Scientist: The target is a cupin domain-containing protein from Alphaproteobacteria, possibly one domain of it, with this sequence: MKTLLPLACAATLSTGAAQAADVVSHGSTEAVMASQETFTGAVIYEPLLPANELNGHNTGMVTFPPGARTAWHSHPRGQTLIVTSGHGWIQERDGDRIEIRTGDTVWCPPNVEHWHGATDSSLMSHIALTYFEGDTNVTWGELVSDDEYALTK
The starting design is a 94-residue minibinder: MSELEKLVEELSKAKNDIEAEATILKIVKALKEEGGTKETLEELEKILKRLAKEYGIPKKFAKFVALIKENADDPEKFKKAVQKFEDEIAGSYV

Predicted structure:
């Protein structure tokens, strides 16, 4: 319902909603068990902040128990991961499996297929900032098999 | 009033994208647990289209609900359609 209002008229910003920060309080969003069609193991995610026209990305918190991981997937505009707890692994298709751990910031480049998750012995949690191209921020591929997960290369 | 019907009413009153998307997650959970009627799913689809225009929530959410509605009379296809919607939300945040 985008009416064709004159932009000059709409430029008088009288709404109060743009004046204050939006706080998503810890525990105010529902933690959700992720589907085993695109995740292996008991992965939990928490949506934190949806995308809007200004920020162009959403924000989520994801927790992986040991051995749990995503399927292979890619992002048309990339993804930033910030590891908040534990130790994890990330691997690009045809690349080395790389350890990531608490405090690390990870850039997942556009359209490079990868997976990430916990190590086989540690829980891992991260924040994900995932950038949209139009209505899409991810393309899912196949699950990562146990054999693939265990390989360092 | 079922939990799904209460949540759909709550969604209709959402004041921003944050409230809308939080309620949508609860709606997906309710669909998984108790199902939903075609009538409730039609209402949900209309609300999601309105909220996409008003608050910029993804237009595809209404399309996923339309798919769920198309399969309301087939329990296995209904479950699969609901799972697709949940996966799309989860995958966008991971």
């Amino acid at each position: 319902m985008k009416t064709l209002l004159p932009l000059a008229c709409a430029a008088t910003l009288s709404t109060g909603a743009a004046q204050a920060a939006d706080v998503v309080s810890h525990g105010s969003t529902e933690a959700v068990m992720a589907s085993q069609e695109t995740f292996t193991g008991a992965v939990i995610y928490e949506p934190l902040l949806p995308a809007n026209e200004l920020n162009g990305h959403n924000t989520g918190m994801v927790t992986f128990p040991p051995g749990a991981r995503t399927a292979w997937h890619s992002h048309p505009r990339g993804q930033t991961l910030i590891v908040t707890s534990g130790h994890g692994w990330i691997q690009e298709r045809d690349g080395d499996r790389i350890e990531i751990r608490t405090g690390d910031t990870v850039w997942c480049p556009p359209n490079v297929e990868h997976w990430h998750g916990a190590t086989d012995s540690s829980l891992m949690s991260h924040i994900a900032l995932t950038y949209f191209e139009g209505d899409t921020n991810v393309t899912w591929g196949e699950l990562v098999s146990d054999d693939e997960y265990a390989l360092t290369k | 009033m079922s939990e799904l019907e209460k949540l759909v009413e709550e969604l209709s009153k959402a004041k921003n994208d944050i409230e809308a998307e939080a309620t949508i997650l609860k709606i997906v959970k309710a669909l998984k647990e108790e199902g939903g009627t075609k009538e409730t799913l039609e209402e949900l689809e209309k609300i999601l289209k309105r909220l996409a225009k008003e608050y910029g929530i993804p237009k595809k959410f209404a399309k996923f609900v339309a798919l769920i509605k198309e399969n309301a009379d087939d329990p296995e296809k209904f479950k699969k359609a609901v799972q697709k919607f949940e996966d799309e939300i989860a995958g966008s945040y991971v």
How does it sit?

Colleague: Mainly through two of its helices. On the binder's helix 2, I18 packs against target residues D22, V24, L49 and P50, L25 meets P47, and K29 forms a salt bridge with E30. On helix 5, Q83 and D87 hydrogen-bond to the target's S35, and Y93 lies over Y45, P47, N58, T59 and G60. Next to it, the C-terminal V94 packs on F39 and V62. Helix 4 adds K60, which contacts D135 in a target loop. All of this is computed: the structures are models, and the binding outcomes are estimates from predicted interface scores, with nothing measured.

Scientist: Start with helix 2. One candidate combines E to D at position 21 with L to V at position 25. How does it fare?

Colleague: Predicted binding is about unchanged, so the starting design remains the incumbent. D21 still packs on the target's P50, as E21 does. V25 makes only slight contact with E30, V32 and P47, where L25 packs firmly on P47. Valine is smaller than leucine, which probably explains the looser touch, but the pair comes out level.

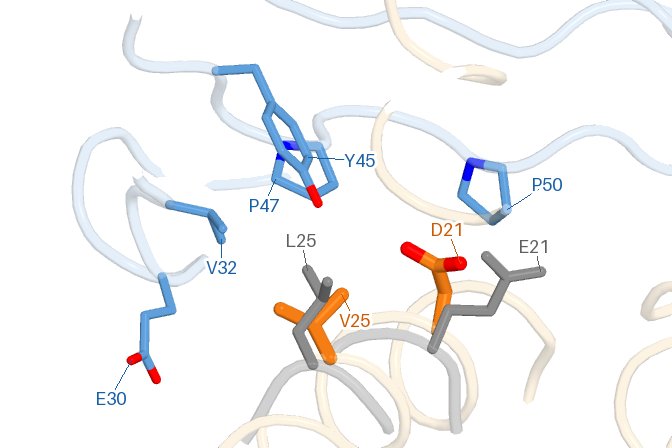
Close-up of L to V at position 25 and E to D at position 21, with the old side chains gray, the new ones orange and target residues E30, V32, Y45, P47 and P50 blue. Here and below, any dashes link polar atoms that lie close in one sampled model; the description keeps to bonds found in a majority of the models.

Scientist: The next candidate puts N at position 25 in place of L, and swaps K to R at position 29, one turn along the same helix.

Colleague: Together these swaps are predicted to be harmless, and the incumbent stays. N25 has only a faint contact with P47. R29 keeps the salt bridge to the target's E30 and also packs on E30 and V32. Arginine carries the same positive charge as lysine, which likely explains why that bridge survives. Any cost at 25 could be hidden by a gain at 29, so neither swap can be judged alone.

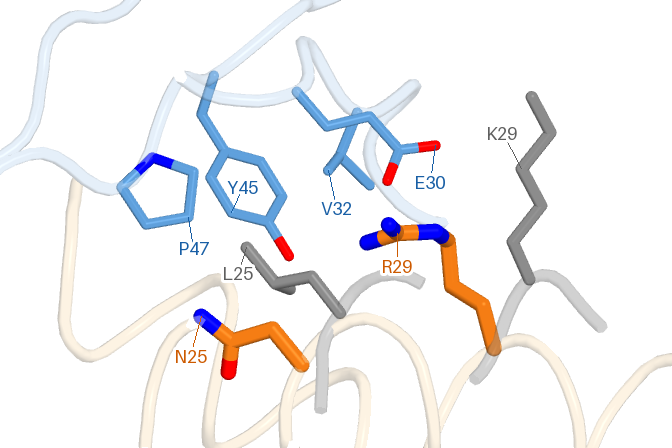
Close-up of K to R at position 29 and L to N at position 25, with target residues E30, V32, Y45 and P47.

Scientist: What about a single swap near the start of helix 2, I to M at position 18?

Colleague: There is no real change in predicted binding, and I18 stays in the incumbent. M18 still packs on D22, L49 and P50 but loses V24. Both side chains are greasy and of similar bulk, so this patch of the target probably accepts either.

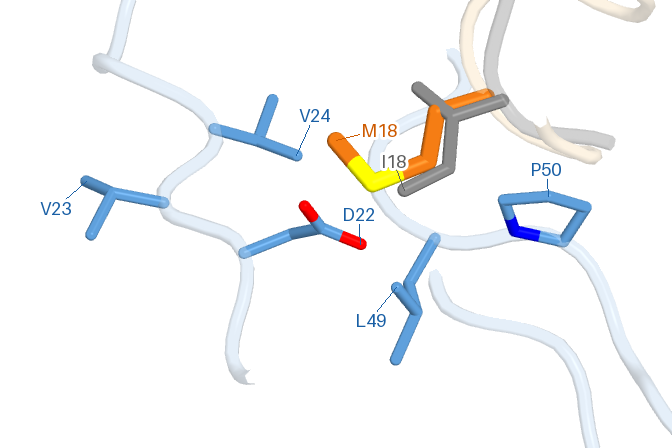
Close-up of I to M at position 18, with target residues D22, V23, V24, L49 and P50.

Scientist: Now position 25 again, this time L to K, together with Q to D at position 83 on helix 5.

Colleague: Predicted binding is weaker, and neither swap is kept. The model finds no trustworthy placement for this candidate, so its new contacts can't be read. What is at stake is L25's packing on P47 and Q83's hydrogen bond to S35. A charged lysine is a poor match for a proline, which may be part of the problem, but the two swaps aren't separated.

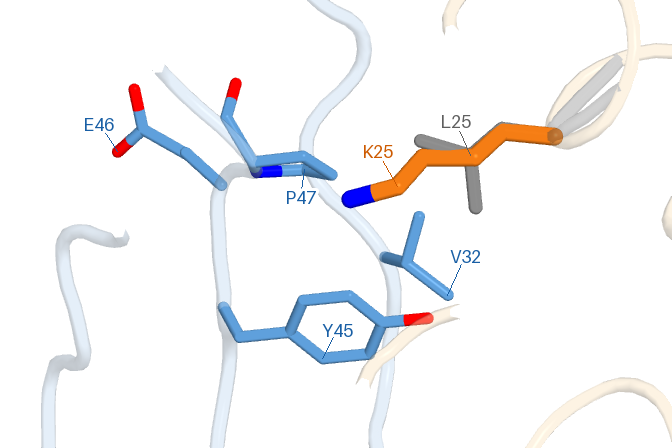
Close-up of L to K at position 25, the variant laid onto the earlier design's pose, with target residues V32, Y45, E46 and P47.

Scientist: On helix 4, consider K to R at position 60.

Colleague: It is predicted to be harmless, no better and no worse, so K60 stays. R60 repeats every contact K60 makes with D135: the packing, the hydrogen bond from its own backbone, and the one from its side chain to D135's backbone. With charge and contacts both preserved, a level result is unsurprising.

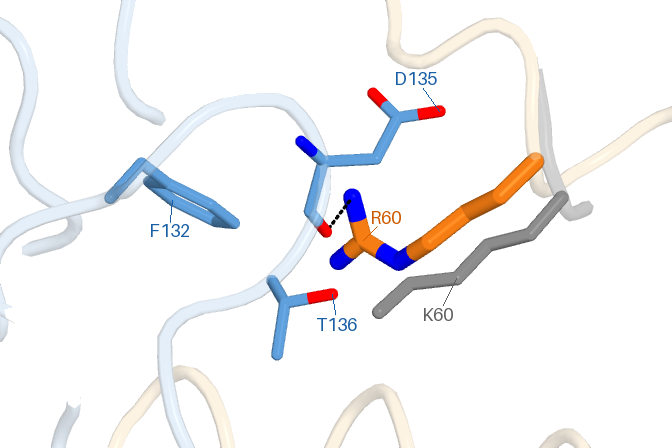
Close-up of K to R at position 60, with target residues F132, D135 and T136.

Scientist: Another candidate changes position 60 from K to S and, at the C-terminal end, position 94 from V to T.

Colleague: Predicted binding is stronger, and both swaps carry forward into a new incumbent. S60 still packs on D135 and hydrogen-bonds to its backbone, while nearby K63 gains a salt bridge with D135. T94 keeps F39 and V62 and adds Y45, and its backbone hydrogen bond moves from Q79 to H116. One reading is that K63 now supplies the positive charge D135 favors, but the credit can't be divided between the swaps.

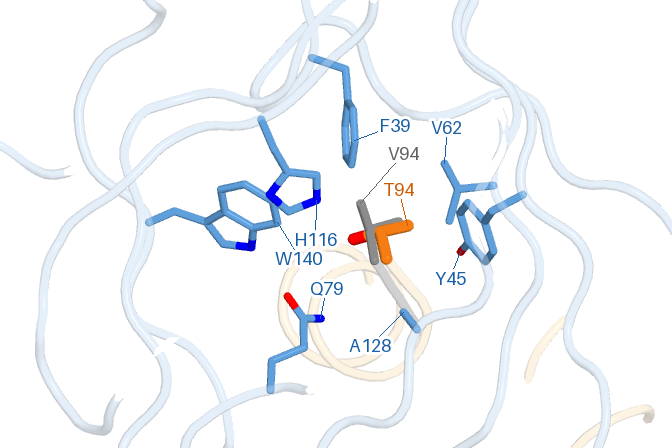
Close-up of V to T at position 94, with target residues F39, Y45, V62, Q79, H116, A128 and W140.

Scientist: With those two in place, try L to I at position 25 alone.

Colleague: Predicted binding is stronger again, and I25 joins the incumbent. Yet the contact reads the same as before: I25 packs on P47, just as L25 does. The two side chains are equal in size and equally greasy, so the listed contacts don't explain the gain.

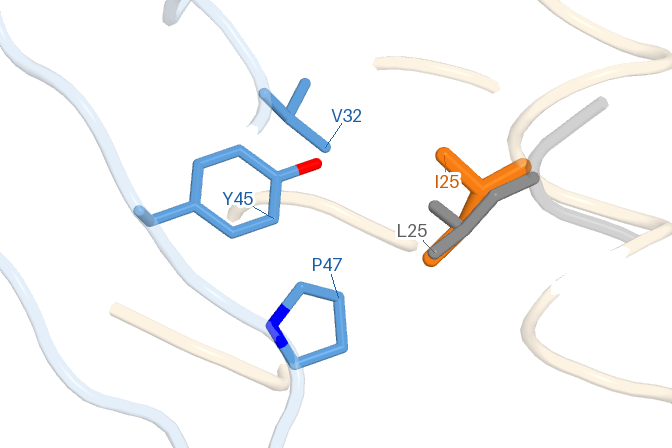
Close-up of L to I at position 25, with target residues V32, Y45 and P47.

Scientist: Next, K to M at position 26 on helix 2, paired with Q to D at position 83.

Colleague: This pair is predicted to be badly harmful, far below the incumbent, and is dropped. No reliable pose emerges. In the incumbent, K26 holds a salt bridge with the target's E30, and Q83 hydrogen-bonds to S35 and packs on E37. Methionine can't form that bridge, and aspartate would bring a negative charge towards E37. Either could contribute, and the candidate doesn't say which.

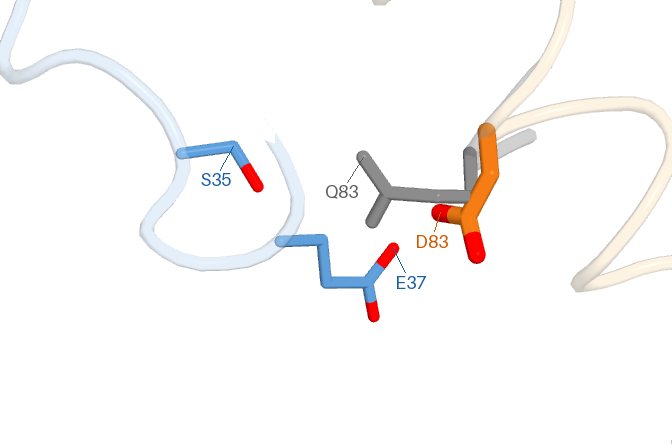
Close-up of Q to D at position 83, with target residues S35 and E37.

Scientist: Back to position 25, now I to V, with nothing else altered.

Colleague: Predicted binding is weaker, so I25 stays. V25 does still pack on P47, and I18 even picks up D22. Valine is one carbon smaller than isoleucine, so it may fill the space less well, though the contact list doesn't show a loss.

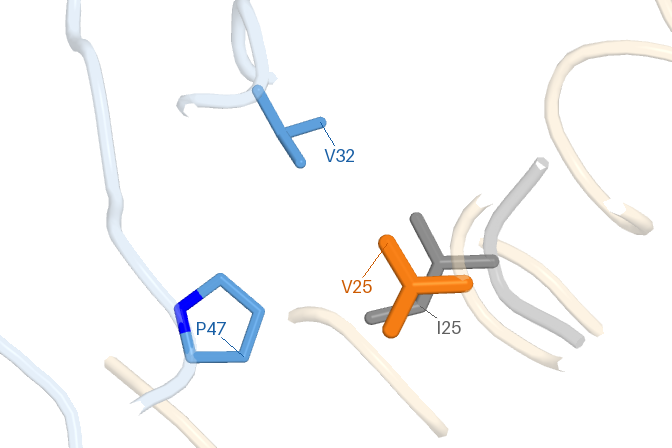
Close-up of I to V at position 25, with target residues V32 and P47.

Scientist: Then a candidate with four swaps: K to I at 26, K to R at 59, D to E at 87 and S to G at 92.

Colleague: Weaker predicted binding, and the incumbent is untouched. I26 barely reaches E30, so the salt bridge is gone. G92 has no side chain to hydrogen-bond with N58, and its packing on F132 and N137 disappears. E87 holds D87's contacts and adds W140, while position 59 matters little to the target either way. The lost charge pairing at 26 is a plausible cause, but four swaps came together.

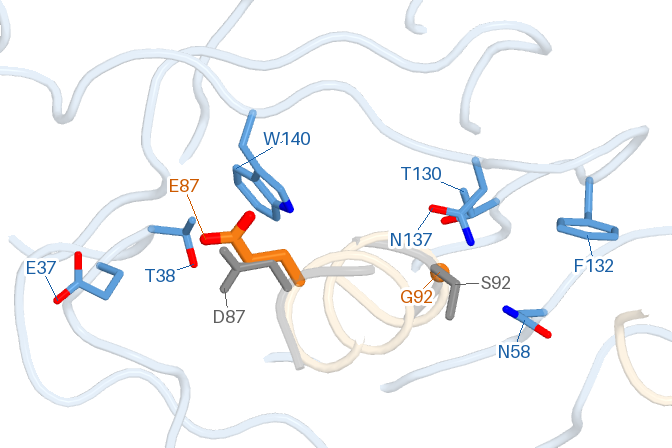
Close-up of S to G at position 92 and D to E at position 87, with target residues E37, T38, N58, T130, F132, N137 and W140.

Scientist: Position 61, on helix 4, goes from F to R.

Colleague: That swap is predicted to be helpful, and R61 is carried forward. Neither F61 nor R61 has a steady contact with the target. Elsewhere, D17 gains a hydrogen bond to N52 and K63 packs on D135, while E88 and S92 lose some hydrogen bonds. These mixed shifts don't account for the result, and any benefit may lie within the binder itself.

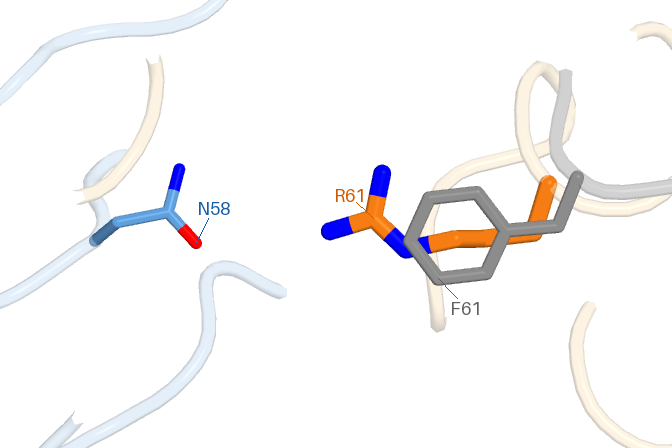
Close-up of F to R at position 61, with target residue N58.

Scientist: Now four swaps along helix 5: E to I at 86, E to T at 88, S to Q at 92 and Y to L at 93.

Colleague: Predicted binding is far weaker, and none of them is kept. The model has no dependable pose to offer. The incumbent's Y93 packs on Y45, P47, P50, N58, T59 and G60 and hydrogen-bonds to N58, while E88 holds T136 and N137. Leucine lacks tyrosine's aromatic ring and hydroxyl, so Y93 is a reasonable suspect, though not an isolated one.

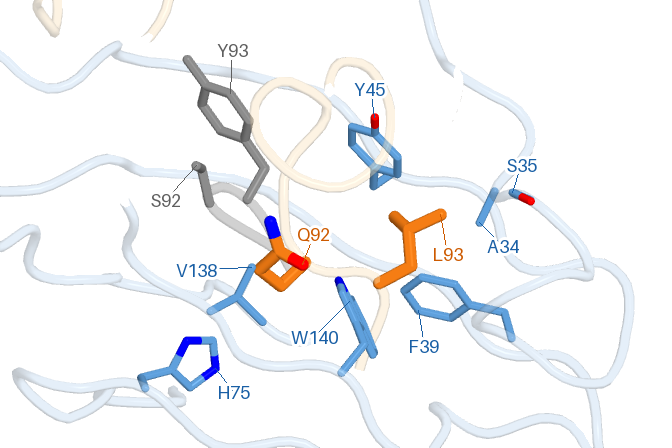
Close-up of Y to L at position 93 and S to Q at position 92, the variant laid onto the earlier design's pose, with target residues A34, S35, F39, Y45, H75, V138 and W140.

Scientist: The next candidate swaps G to E at position 56, in a loop, and E to K at position 88.

Colleague: The pair is predicted to be strongly harmful, and the incumbent holds. E56 ends up close to the target's E53, a pairing of like charges. K88 gives up E88's contacts with T136 and N137 and hydrogen-bonds to D135's backbone instead. Repulsion at E53 is a likely contributor, but the two effects can't be told apart.

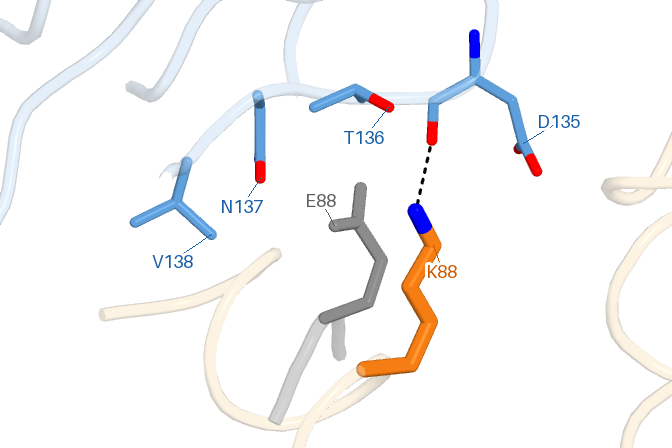
Close-up of E to K at position 88, with target residues D135, T136, N137 and V138.

Scientist: Another set of four: R to K at 61, F to L at 64, D to E at 87 and Y to K at 93.

Colleague: A large drop in predicted binding, so all four are discarded. Again there is no confident placement to read. Position 61 doesn't touch the target and F64 only grazes D135, whereas Y93 covers a broad patch. Replacing its aromatic ring with a charged chain probably hurts, but the other swaps can't be cleared.

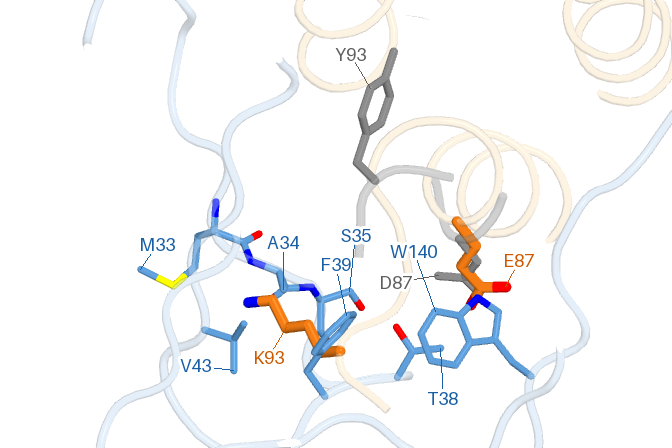
Close-up of Y to K at position 93 and D to E at position 87, the variant laid onto the earlier design's pose, with target residues M33, A34, S35, T38, F39, V43 and W140.

Scientist: And E to K at 3, D to F at 17, A to V at 30 and L to E at 67?

Colleague: Predicted binding is stronger, and all four enter the incumbent. Only position 17 touches the target. D17 packs on P50 and hydrogen-bonds to N52, while F17 packs on L49, P50, A51 and N52. A large aromatic side chain suits that partly greasy patch, which may explain the gain, but the other three could contribute through the binder itself.

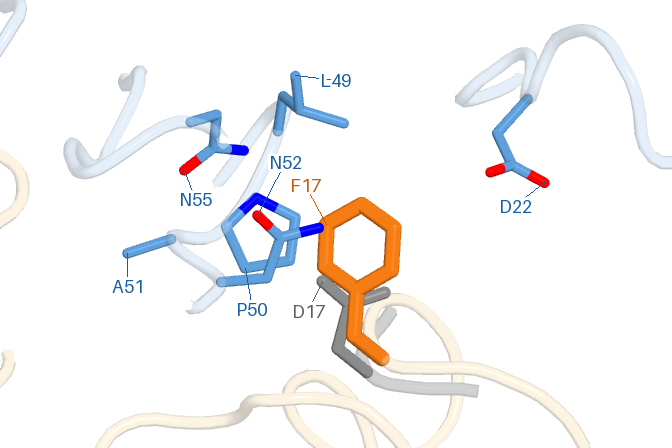
Close-up of D to F at position 17, with target residues D22, L49, P50, A51, N52 and N55.

Scientist: Take P to L at position 58, in the loop just before helix 4.

Colleague: Predicted binding is weaker, and P58 stays. L58 keeps the packing on F132 and even adds A51, so its own contacts don't explain the drop. Nearby, E88 loses its packing on T136, which may or may not matter.

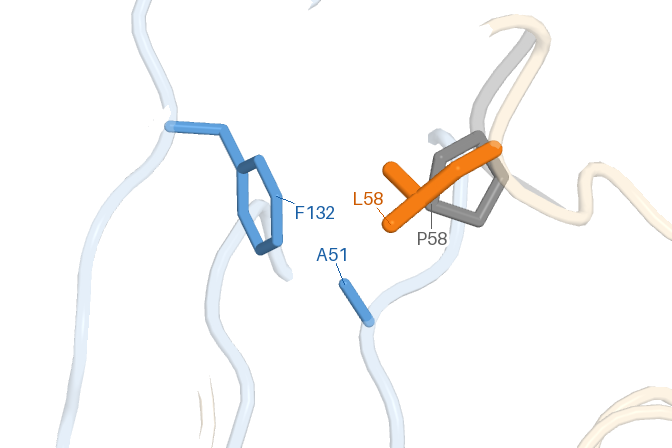
Close-up of P to L at position 58, with target residues A51 and F132.

Scientist: So which design stands at the end?

Colleague: The incumbent with F17, I25, S60, R61 and T94, plus K3, V30 and E67 away from the target. Its predicted binding is far stronger than the starting design's, and its modelled interface is confident.
Its sequence is: MSKLEKLVEELSKAKNFIEAEATIIKIVKVLKEEGGTKETLEELEKILKRLAKEYGIPKSRAKFVAEIKENADDPEKFKKAVQKFEDEIAGSYT

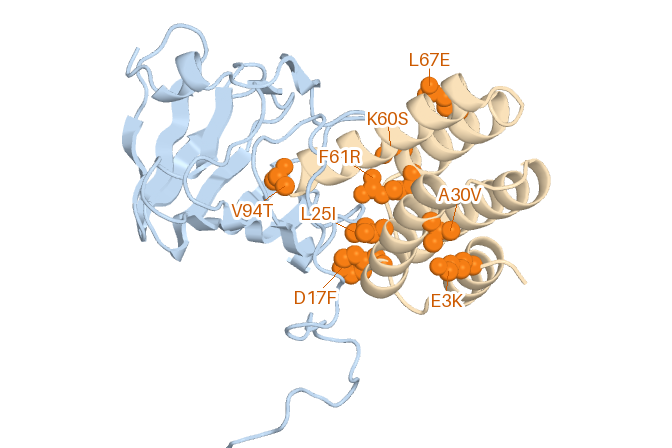
The whole final complex, with the target pale blue, the binder pale orange, and the side chains that differ from the start shown as orange spheres.

Scientist: What does this target want from a binder?

Colleague: The predictions favor a greasy face on helix 2. Position 25 does best with isoleucine against P47: leucine and valine each compare less well in single swaps. Position 18 accepts isoleucine or methionine against L49 and P50. Phenylalanine at 17 looks good beside them, though it arrived with other swaps.

Scientist: And the polar positions?

Colleague: Keep a positive charge at 26 for the target's E30; both greasy replacements sit in losing candidates, never alone. Near D135, position 60 tolerates lysine or arginine, and serine does well alongside T94, with K63 providing the salt bridge. Keep Q83, since aspartate appears only in losing pairs, and E88, whose replacements also appear only in losing groups.

Scientist: What should be avoided?

Colleague: Giving up the tyrosine at 93, which covers the Y45, P47 and N58 patch. Leucine and lysine there both come with large predicted losses, always in company. Avoid a negative charge at 56, near E53, and leave P58 alone, the one warning here that rests on a single swap. Finally, look beyond the contacts: R61 helps in the predictions without steadily touching the target.